Researcher: The target is a bacterial HIT family protein: MKTFGNFDPRSIVAEDDLFTLIWDKYPVSPGHLLIVVKRPVARFQELTDNERSRLMHWMAWSTDHLYSTLQPKPDGINFGLNDGEAAGQTVGQLHFHMIPRYRGDAPDPRGGVRFVLPERARYW

The starting design is an 89-residue minibinder: METLKLPGLSEEIAFSQILRNLALVQYAYGYALRELENAPPEALTPEERAFVRASLERHEDDIMPSPETLRRLLRIAARVQREAARRAQ

The predicted pose of the binder on its target:
């Protein structure tokens, strides 16, 4: 399984015994953040109950952190996990995406995460 | 004061503001590298091509840039973009 290597210390936002939070090295937006599990596990169902609970904590923490510390301030956030190769998982070590959004960063932001399948995303 | 326009942001941002926030450093770095990796070869001097290649290798190794490296990449990218825009007119 491909895992994350050593992180540049400057990319580390926060960490605890279960997760490391990093600025994505391929950010799609300013402040694109990854919540990376420390155990070498790939799939969401492999997480322990403790890890799932902690992931929720870090999602909430990251939301507050992004809105309170980024300038310019984000106007929204997309949350996501690529669980499995069919969903686009390329680094096998499980990592949850926090993608800040800024008004005007897309011509029409409707659909959001539906655009993982762009030809089928629109319902309007 | 040196400012620049990053994709997805509506206002120009000062380089000093980018340096104060590592999220912005990471975003500006990835943006500049992508622009320069996709630039036509003739848009860069041989020295600039070597510099960009070295920066891409460090980025692949998960190494964040120094402020001087980032500034230089952004200046090259801005010049390449200005020259590309001029040709399109």
């Amino acid at each position: 399984m491909k895992t994350f290597g050593n992180f540049d210390p400057r990319s580390i936002v926060a960490e605890d015994d279960l997760f490391t939070l990093i600025w994505d090295k391929y950010p799609v937006s300013p402040g694109h953040l990854l919540i990376v599990v420390k155990r070498p596990v790939a799939r969401f169902q492999e997480l322990t109950d403790n890890e799932r609970s902690r992931l929720m904590h870090w999602m909430a923490w990251s939301t507050d952190h992004l809105y309170s510390t980024l300038q310019p301030k984000p106007d929204g956030i997309n949350f996501g996990l690529n669980d499995g190769e069919a969903a686009g998982q390329t680094v096998g070590q499980l990592h949850f995406h926090m993608i800040p959004r800024y008004r005007g960063d897309a011509p029409d932001p409707r659909g959001g995460v539906r655009f993982v399948l762009p030809e089928r995303a629109r319902y309007w | 004061m040196e400012t620049l326009k990053l994709p997805g942001l509506s206002e120009e941002i000062a380089f000093s503001q980018i340096l104060r926030n590592l999220a912005l450093v990471q975003y500006a770095y990835g943006y500049a590298l992508r622009e320069l990796e996709n630039a036509p070869p003739e848009a860069l001097t041989p020295e600039e091509r070597a510099f960009v290649r070295a920066s891409l290798e460090r980025h692949e190794d998960d190494i964040m840039p120094s402020p001087e490296t980032l500034r230089r990449l952004l200046r090259i990218a801005a010049r390449v973009q200005r020259e590309a825009a001029r040709r399109a007119q």

Where do they meet?

Modeller: Mostly on the target's loops. The binder's second helix lies along the target stretch from Trp23 to Pro30. Its third helix and the following loop reach target Lys25, Asp8, Arg10 and Ser11, while binder Leu9 rests among target Pro30, Pro72 and Tyr102. All structures and binding effects here are computed rather than measured, and could be mistaken.

Researcher: In the second helix, binder Ala23 touches target Trp23, and binder Gln26 hydrogen-bonds to that tryptophan's backbone. Say we change Ala23 to Gly and Gln26 to His. Predicted gain, loss, or no real change in binding?

Modeller: A large predicted loss. The binder has no reliable placement, so there are no contacts to interpret, and neither change can be singled out. The starting design remains the parent, which only an improvement replaces.

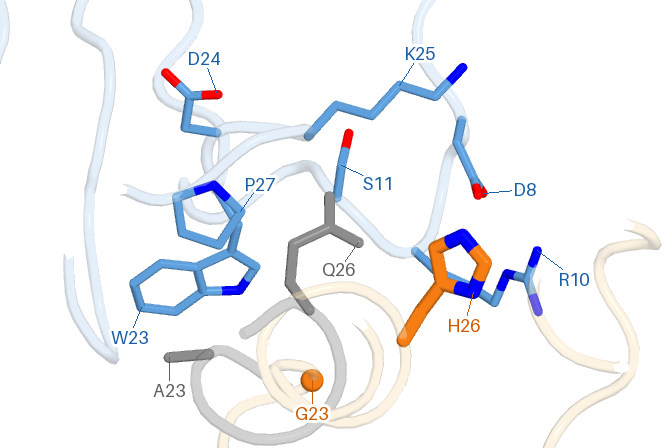
Binder Ala23 to Gly and Gln26 to His, with old side chains gray, new ones orange, and target residues including Ser11 and Trp23 blue. Throughout, dashed lines are the polar contacts of just the one model drawn; the text goes by what most predictions agree on, which may be fewer bonds.

Researcher: Binder Leu22, in the same helix, leans on target Arg10. Does Leu22 to Glu make the modelled binding less effective?

Modeller: No, it is predicted to be more effective, and this design becomes the parent. Glu22 forms a salt bridge with target Arg10 and touches target Trp23, while binder Gln26 moves its hydrogen bond to target Ser11. A carboxylate probably suits the positive arginine better than a hydrocarbon does.

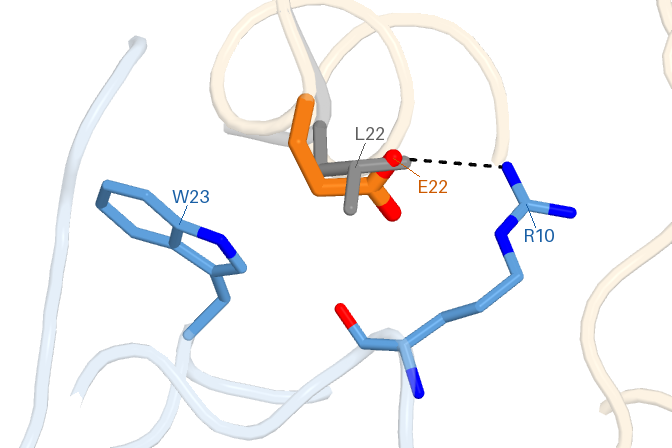
Binder Leu22 to Glu, with target Arg10 and Trp23.

Researcher: Binder Asn21, in a loop, grazes target Thr69, Leu70 and Gln71. Before I order Asn21 to Glu, is it expected to hurt binding?

Modeller: No, the prediction is essentially neutral, and the parent keeps Asn21. Glutamate meets target Gln71 and hydrogen-bonds to its backbone, perhaps only repaying the cost of drawing a charge out of water.

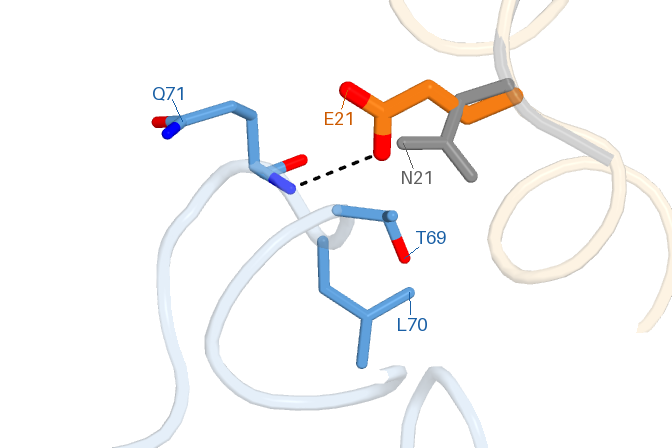
Binder Asn21 to Glu, with target Thr69, Leu70 and Gln71.

Researcher: Binder loop residue Ile13 just reaches target Pro72. Does Ile13 to Phe reduce predicted binding?

Modeller: Yes, it does. The ring settles against target Pro72, and binder Asn21 gains a hydrogen bond to the backbone of target Gln71. Both look favorable, so the contacts don't explain the loss.

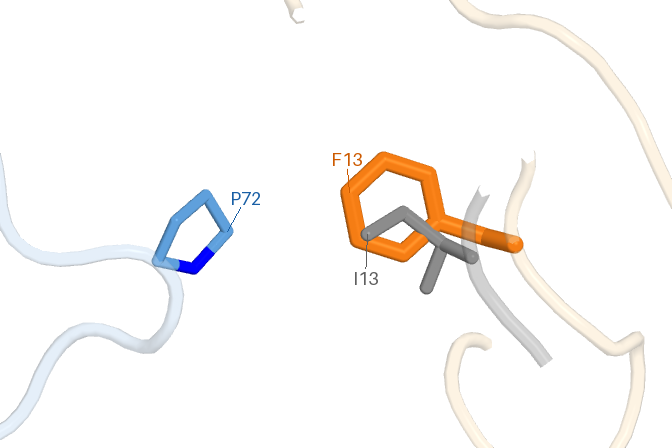
Binder Ile13 to Phe, with target Pro72.

Researcher: Binder Glu22 pairs with target Arg10, and the backbone of Glu60, in the binder's third helix, hydrogen-bonds to target Lys25. Say we change Glu22 to Trp and Glu60 to Asp. Gain, loss, or no real change?

Modeller: A predicted loss. Trp22 contacts target Arg10, Ser11 and Trp23 but cannot form the salt bridge, and Asp60 hardly reaches target Lys25. Either missing polar link could be responsible.

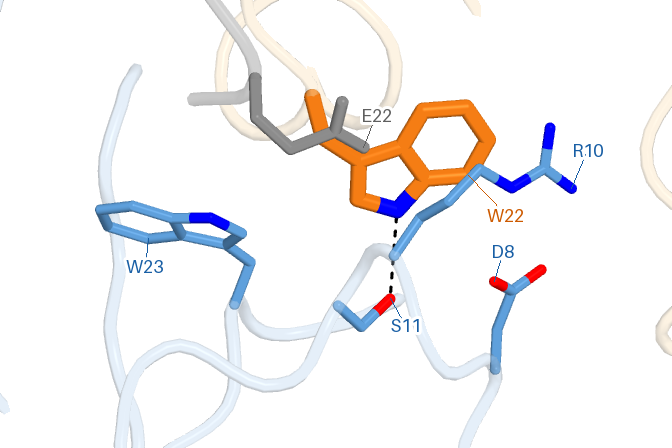
Binder Glu22 to Trp, with target Asp8, Arg10, Ser11 and Trp23.

Researcher: Binder Ile13 skims target Pro72, and binder Ser66, also in a loop, has no lasting contact. Do Ile13 to Met and Ser66 to Asp render the binder less effective?

Modeller: Yes, less effective in the prediction. Met13 is just as peripheral and Asp66 finds no steady partner, so the interface offers no clear cause.

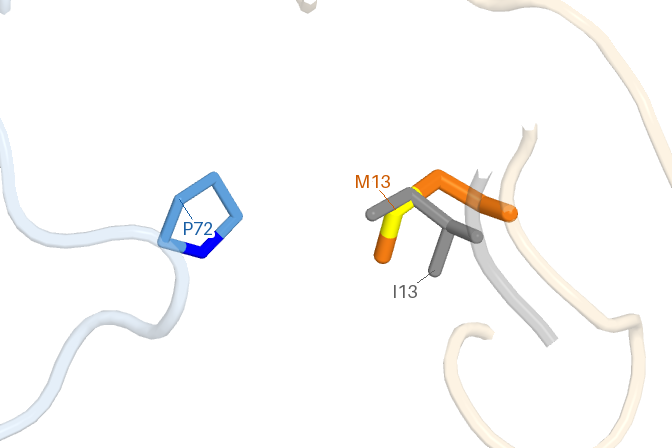
Binder Ile13 to Met, with target Pro72.

Researcher: Binder Ala23 touches target Trp23. Binder Met64, in a loop, lies against target Asp8 and Arg10, its backbone hydrogen-bonded to the aspartate. Before I order Ala23 to Gly with Met64 to Thr, does the pair hurt?

Modeller: No, it actually helps predicted binding, and both enter the parent. Thr64 keeps the backbone bond and adds a side-chain hydrogen bond to target Asp8, while Gly23 only brushes target Trp23 and Gly31. The hydroxyl or the extra room may help, but this design cannot separate them.

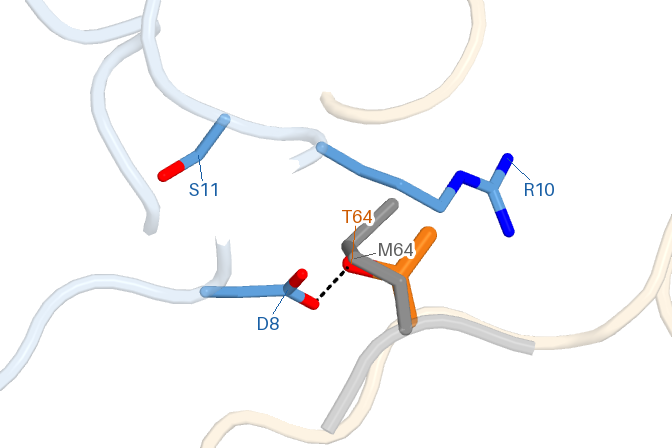
Binder Met64 to Thr, with target Asp8, Arg10 and Ser11.

Researcher: Binder Gly30, in the second helix, makes no consistent contact. Does Gly30 to Phe reduce computed binding?

Modeller: No, it increases it, and Phe30 is carried forward. The ring lies against target Tyr26 and Pro27, probably burying nonpolar surface that glycine leaves uncovered. Replacing glycine may also steady the helix.

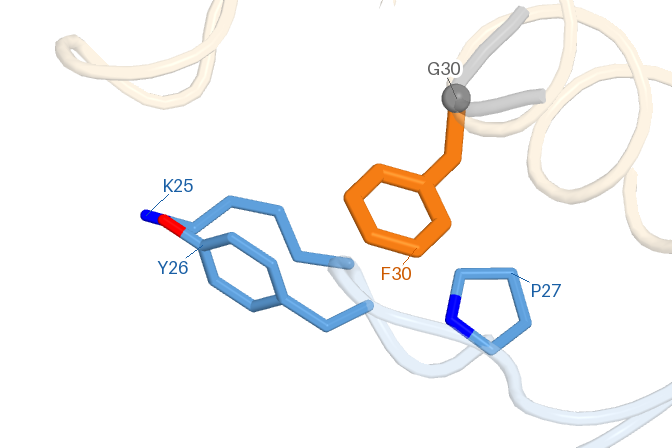
Binder Gly30 to Phe, with target Lys25, Tyr26 and Pro27.

Researcher: In this parent, binder Asn21 hydrogen-bonds to the backbone of target Thr69. Say we change Asn21 to Glu here. Gain, loss, or no real change?

Modeller: A predicted loss. Glu21 bonds to the backbone of target Gln71 instead, and despite new contacts elsewhere, binder Glu22 loses its salt bridge to target Arg10. The previously neutral change may cost more now that asparagine has a bond to give up.

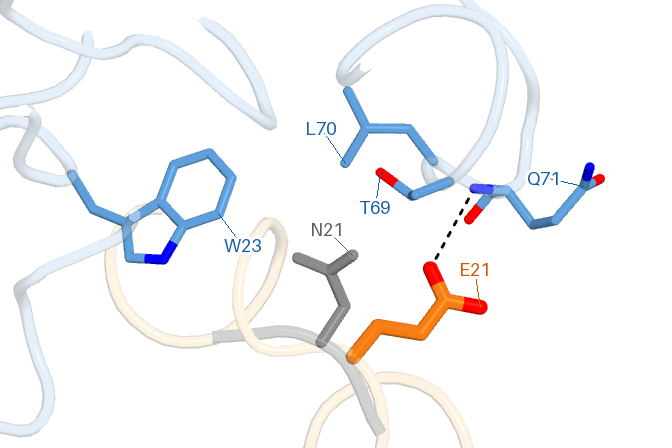
Binder Asn21 to Glu, with target Trp23, Thr69, Leu70 and Gln71.

Researcher: Binder Gly23 sits lightly against target Trp23 and Gly31. Does Gly23 to Leu render the binder less effective?

Modeller: Yes, predicted binding is far poorer, and no dependable arrangement of the complex emerges. A branched side chain may crowd the helix off the target, though there are no contacts to confirm that.

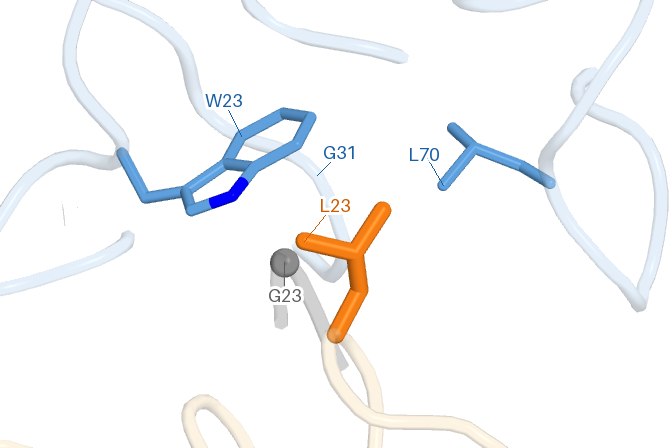
Binder Gly23 to Leu, with target Trp23, Gly31 and Leu70.

Researcher: Binder loop residue Leu9 nestles among target Pro30, Pro72 and Tyr102, and binder Phe30 covers target Tyr26 and Pro27. Before I order Leu9 to Gln with Phe30 to Tyr, do they hurt?

Modeller: Yes, predicted binding suffers badly. Tyr30 keeps the same partners, but Gln9 leaves its nonpolar cluster for a hydrogen bond to the backbone of target Arg103. Losing leucine is the likelier cause, although it isn't isolated.

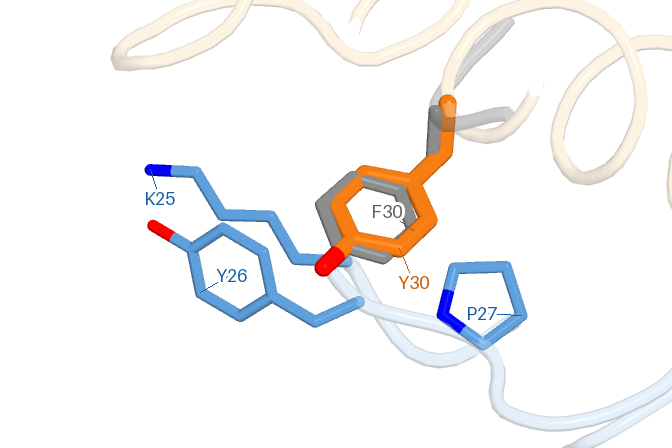
Binder Phe30 to Tyr, with target Lys25, Tyr26 and Pro27.

Researcher: Back at binder Gly23, beside target Trp23 and Gly31, does Gly23 to Tyr reduce modelled binding?

Modeller: Yes, it reduces it. Tyrosine contacts target Trp23, Pro30, Gly31 and Leu70 and bonds to the backbone of target Gln71. However, binder Gln17, Asn21 and Leu24 lose contacts along target Thr69 to Gln71, suggesting that the ring displaces its neighbors.

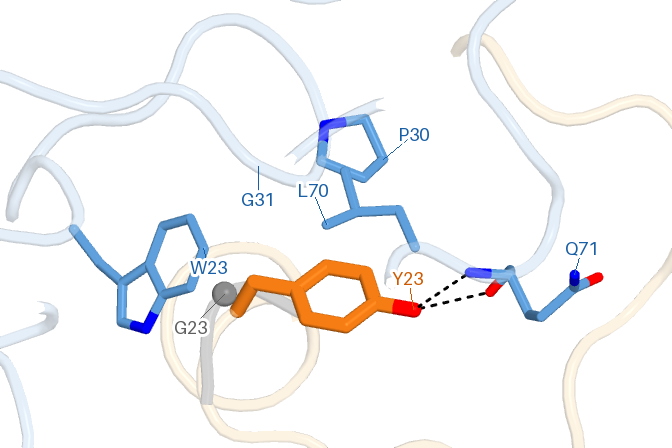
Binder Gly23 to Tyr, with target Trp23, Pro30, Gly31, Leu70 and Gln71.

Researcher: Binder Gln26 now rests on target Trp23, while binder Thr64 hydrogen-bonds to target Asp8 and touches target Arg10. Say we change Gln26 to His and Thr64 to Leu. Gain, loss, or no real change?

Modeller: A predicted gain, giving a new parent. His26 stays against target Trp23 and hydrogen-bonds to target Ser11, a double role that plausibly suits a polar ring. Leu64 gives up the hydrogen bonds but lies along target Asp8 and Arg10, and binder Asp62 regains a salt bridge to target Lys25. Neither change earns sole credit.

The binder now has Gly23 with His26, the pair that fares so poorly in the starting design. Their effect apparently depends on the surroundings, which now include binder Glu22, Phe30 and Leu64.

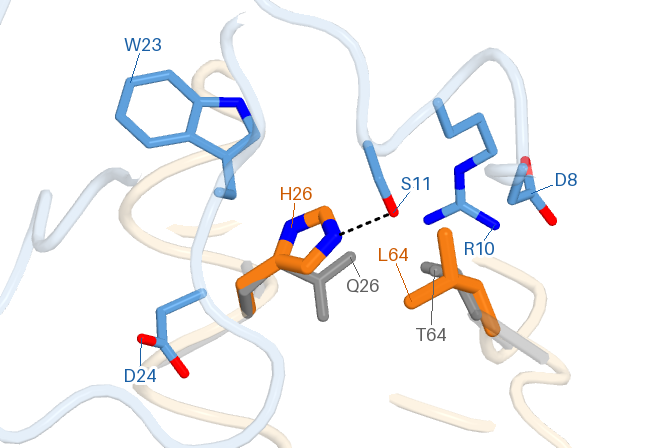
Binder Gln26 to His and Thr64 to Leu, with target Asp8, Arg10, Ser11 and Trp23.

Researcher: Binder Asn21 still bonds to the backbone of target Thr69. Does Asn21 to Tyr render the binder less effective?

Modeller: Yes, weaker binding is expected. Tyrosine leans on target Thr69 and Gln71 without making that hydrogen bond. As with glutamate, the longer side chain seems unable to replace a well-placed small amide.

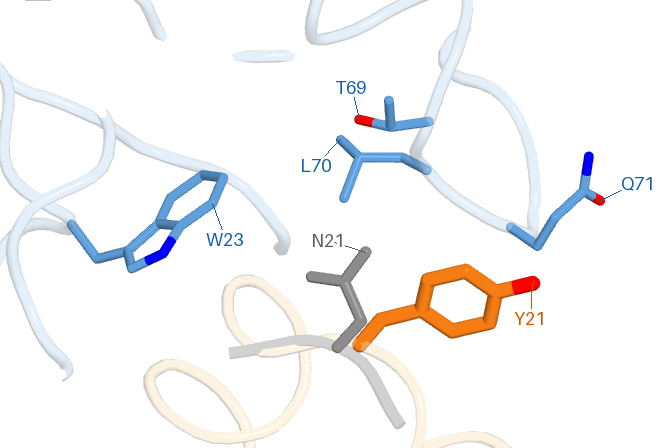
Binder Asn21 to Tyr, with target Trp23, Thr69, Leu70 and Gln71.

Researcher: Binder Gly23 remains in faint contact with target Trp23 and Gly31. Before I order Gly23 to Met, does it hurt?

Modeller: Yes, computed binding suffers. Methionine reaches target Trp23, Pro30, Gly31 and Leu70, but binder Gln17 and Asn21 lose their hydrogen bonds to the target backbone. Leucine, tyrosine and methionine all suggest limited room, though size alone doesn't explain why leucine costs the most.

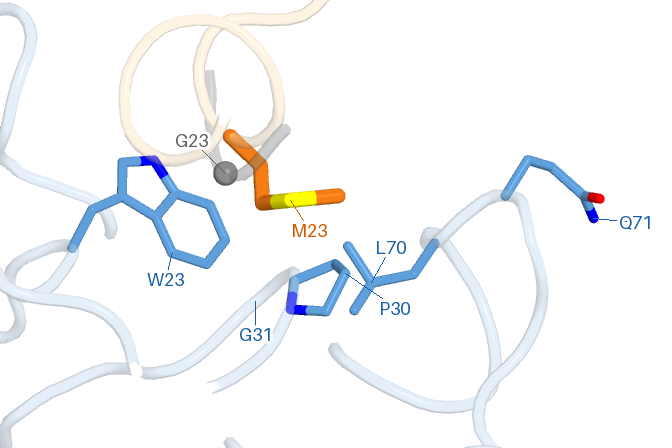
Binder Gly23 to Met, with target Trp23, Pro30, Gly31 and Leu70.

Researcher: Binder Asn21 bonds to target Thr69, and the backbone of binder Glu60 to target Lys25. Do Asn21 to Glu and Glu60 to Lys reduce predicted binding?

Modeller: Yes, sharply. Glu21 again switches to target Gln71, and binder Glu22 again loses its salt bridge. Lys60 keeps the backbone bond but brings a positive charge near target Lys25, which may add to the damage.

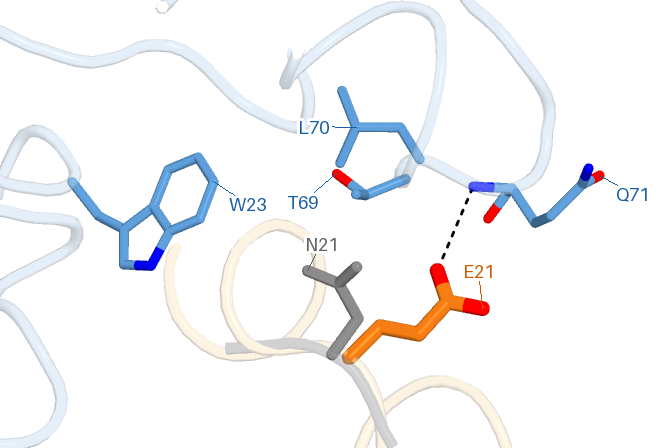
Binder Asn21 to Glu, with target Trp23, Thr69, Leu70 and Gln71.

Researcher: The backbone of binder loop residue Pro65 hydrogen-bonds to target Arg10, which binder Ser66 now grazes. Say we change Pro65 to Gln and Ser66 to Tyr. Gain, loss, or no real change?

Modeller: A large predicted loss. Both new residues only skim target Arg10, which loses the backbone bond and its salt bridge to binder Glu22. Proline's rigidity may hold this loop in position, but the tyrosine could also be at fault.

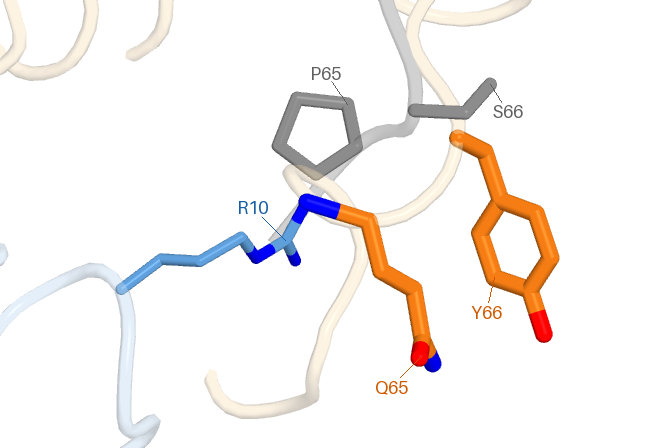
Binder Pro65 to Gln and Ser66 to Tyr near target Arg10, with the old binder overlaid on the new pose.

Researcher: Binder loop residue Gly8 brushes target Tyr102 and Asp105. Binder Tyr27, in the second helix, spans target Pro27 to Pro30. Do Gly8 to Asp and Tyr27 to Met render the binder less effective?

Modeller: Yes, far less effective as modelled. The binder shifts, Met27 meets target Trp23, Pro30 and Gly31, and binder Leu9 loses its whole cluster. The missing ring may let the helix slide, or aspartate may distort the loop or repel target Asp105.

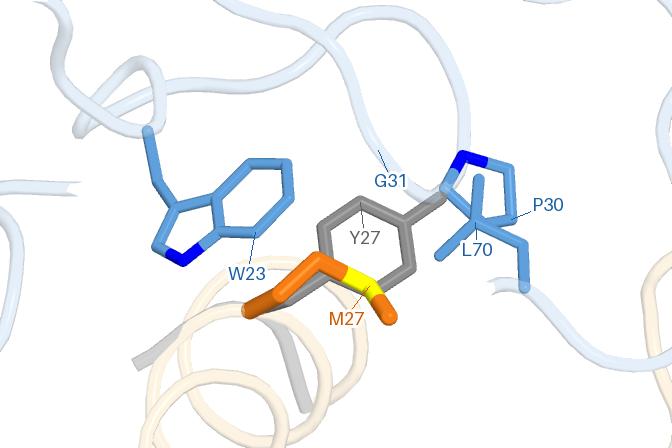
Binder Tyr27 to Met near target Trp23, Pro30, Gly31 and Leu70, with the old binder overlaid on the new pose.

Researcher: Binder His26 hydrogen-bonds to target Ser11 and touches target Trp23. Before I order His26 to Met, does it hurt?

Modeller: Yes, predicted binding suffers. Methionine contacts target Trp23 and Lys25, but the bond to target Ser11 disappears, as does binder Glu22's salt bridge. That suggests this position needs polarity as well as bulk.

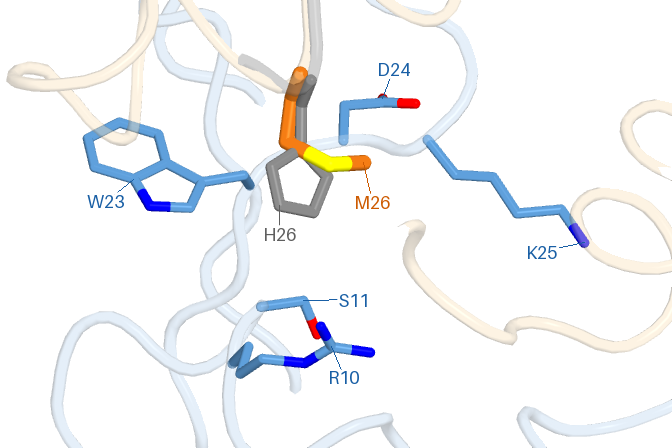
Binder His26 to Met, with target Arg10, Ser11, Trp23 and Lys25.

Researcher: Which design comes out best overall?

Modeller: The one carrying Leu22 to Glu, Ala23 to Gly, Gln26 to His, Gly30 to Phe and Met64 to Leu. It is predicted to bind far better than the start, with a confidently modelled interface. Its sequence is: METLKLPGLSEEIAFSQILRNEGLVHYAYFYALRELENAPPEALTPEERAFVRASLERHEDDILPSPETLRRLLRIAARVQREAARRAQ

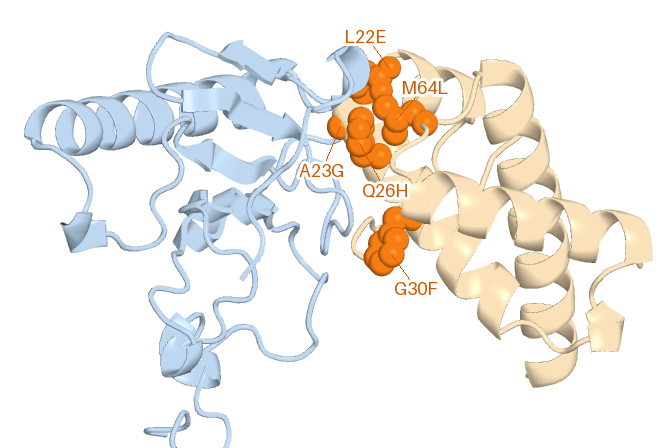
The whole final complex, with the target pale blue, the binder pale orange, and side chains that differ from the start as orange spheres.

Researcher: So what does this target want from a binder?

Modeller: The predictions favor a second helix with an acid at 22 for target Arg10, a hydrogen-bonding ring at 26 for target Ser11 and Trp23, and phenylalanine at 30 over target Tyr26 and Pro27. Single changes support each of these, along with a tiny residue at binder position 23 and asparagine at 21 for the backbone of target Thr69.

Paired changes argue less firmly for keeping binder Leu9 in its nonpolar cluster, Tyr27 along target Pro27 to Pro30, and binder Leu64 and Pro65 beside target Arg10. Binder His59, Glu60 and Asp62 hold target Lys25, so a positive charge there looks risky.

The predictions disfavor bulk at binder positions 21 and 23, and give no support for replacing Ile13. Be wary of a side chain that gains contacts of its own while costing its neighbors their hydrogen bonds or the salt bridge to target Arg10.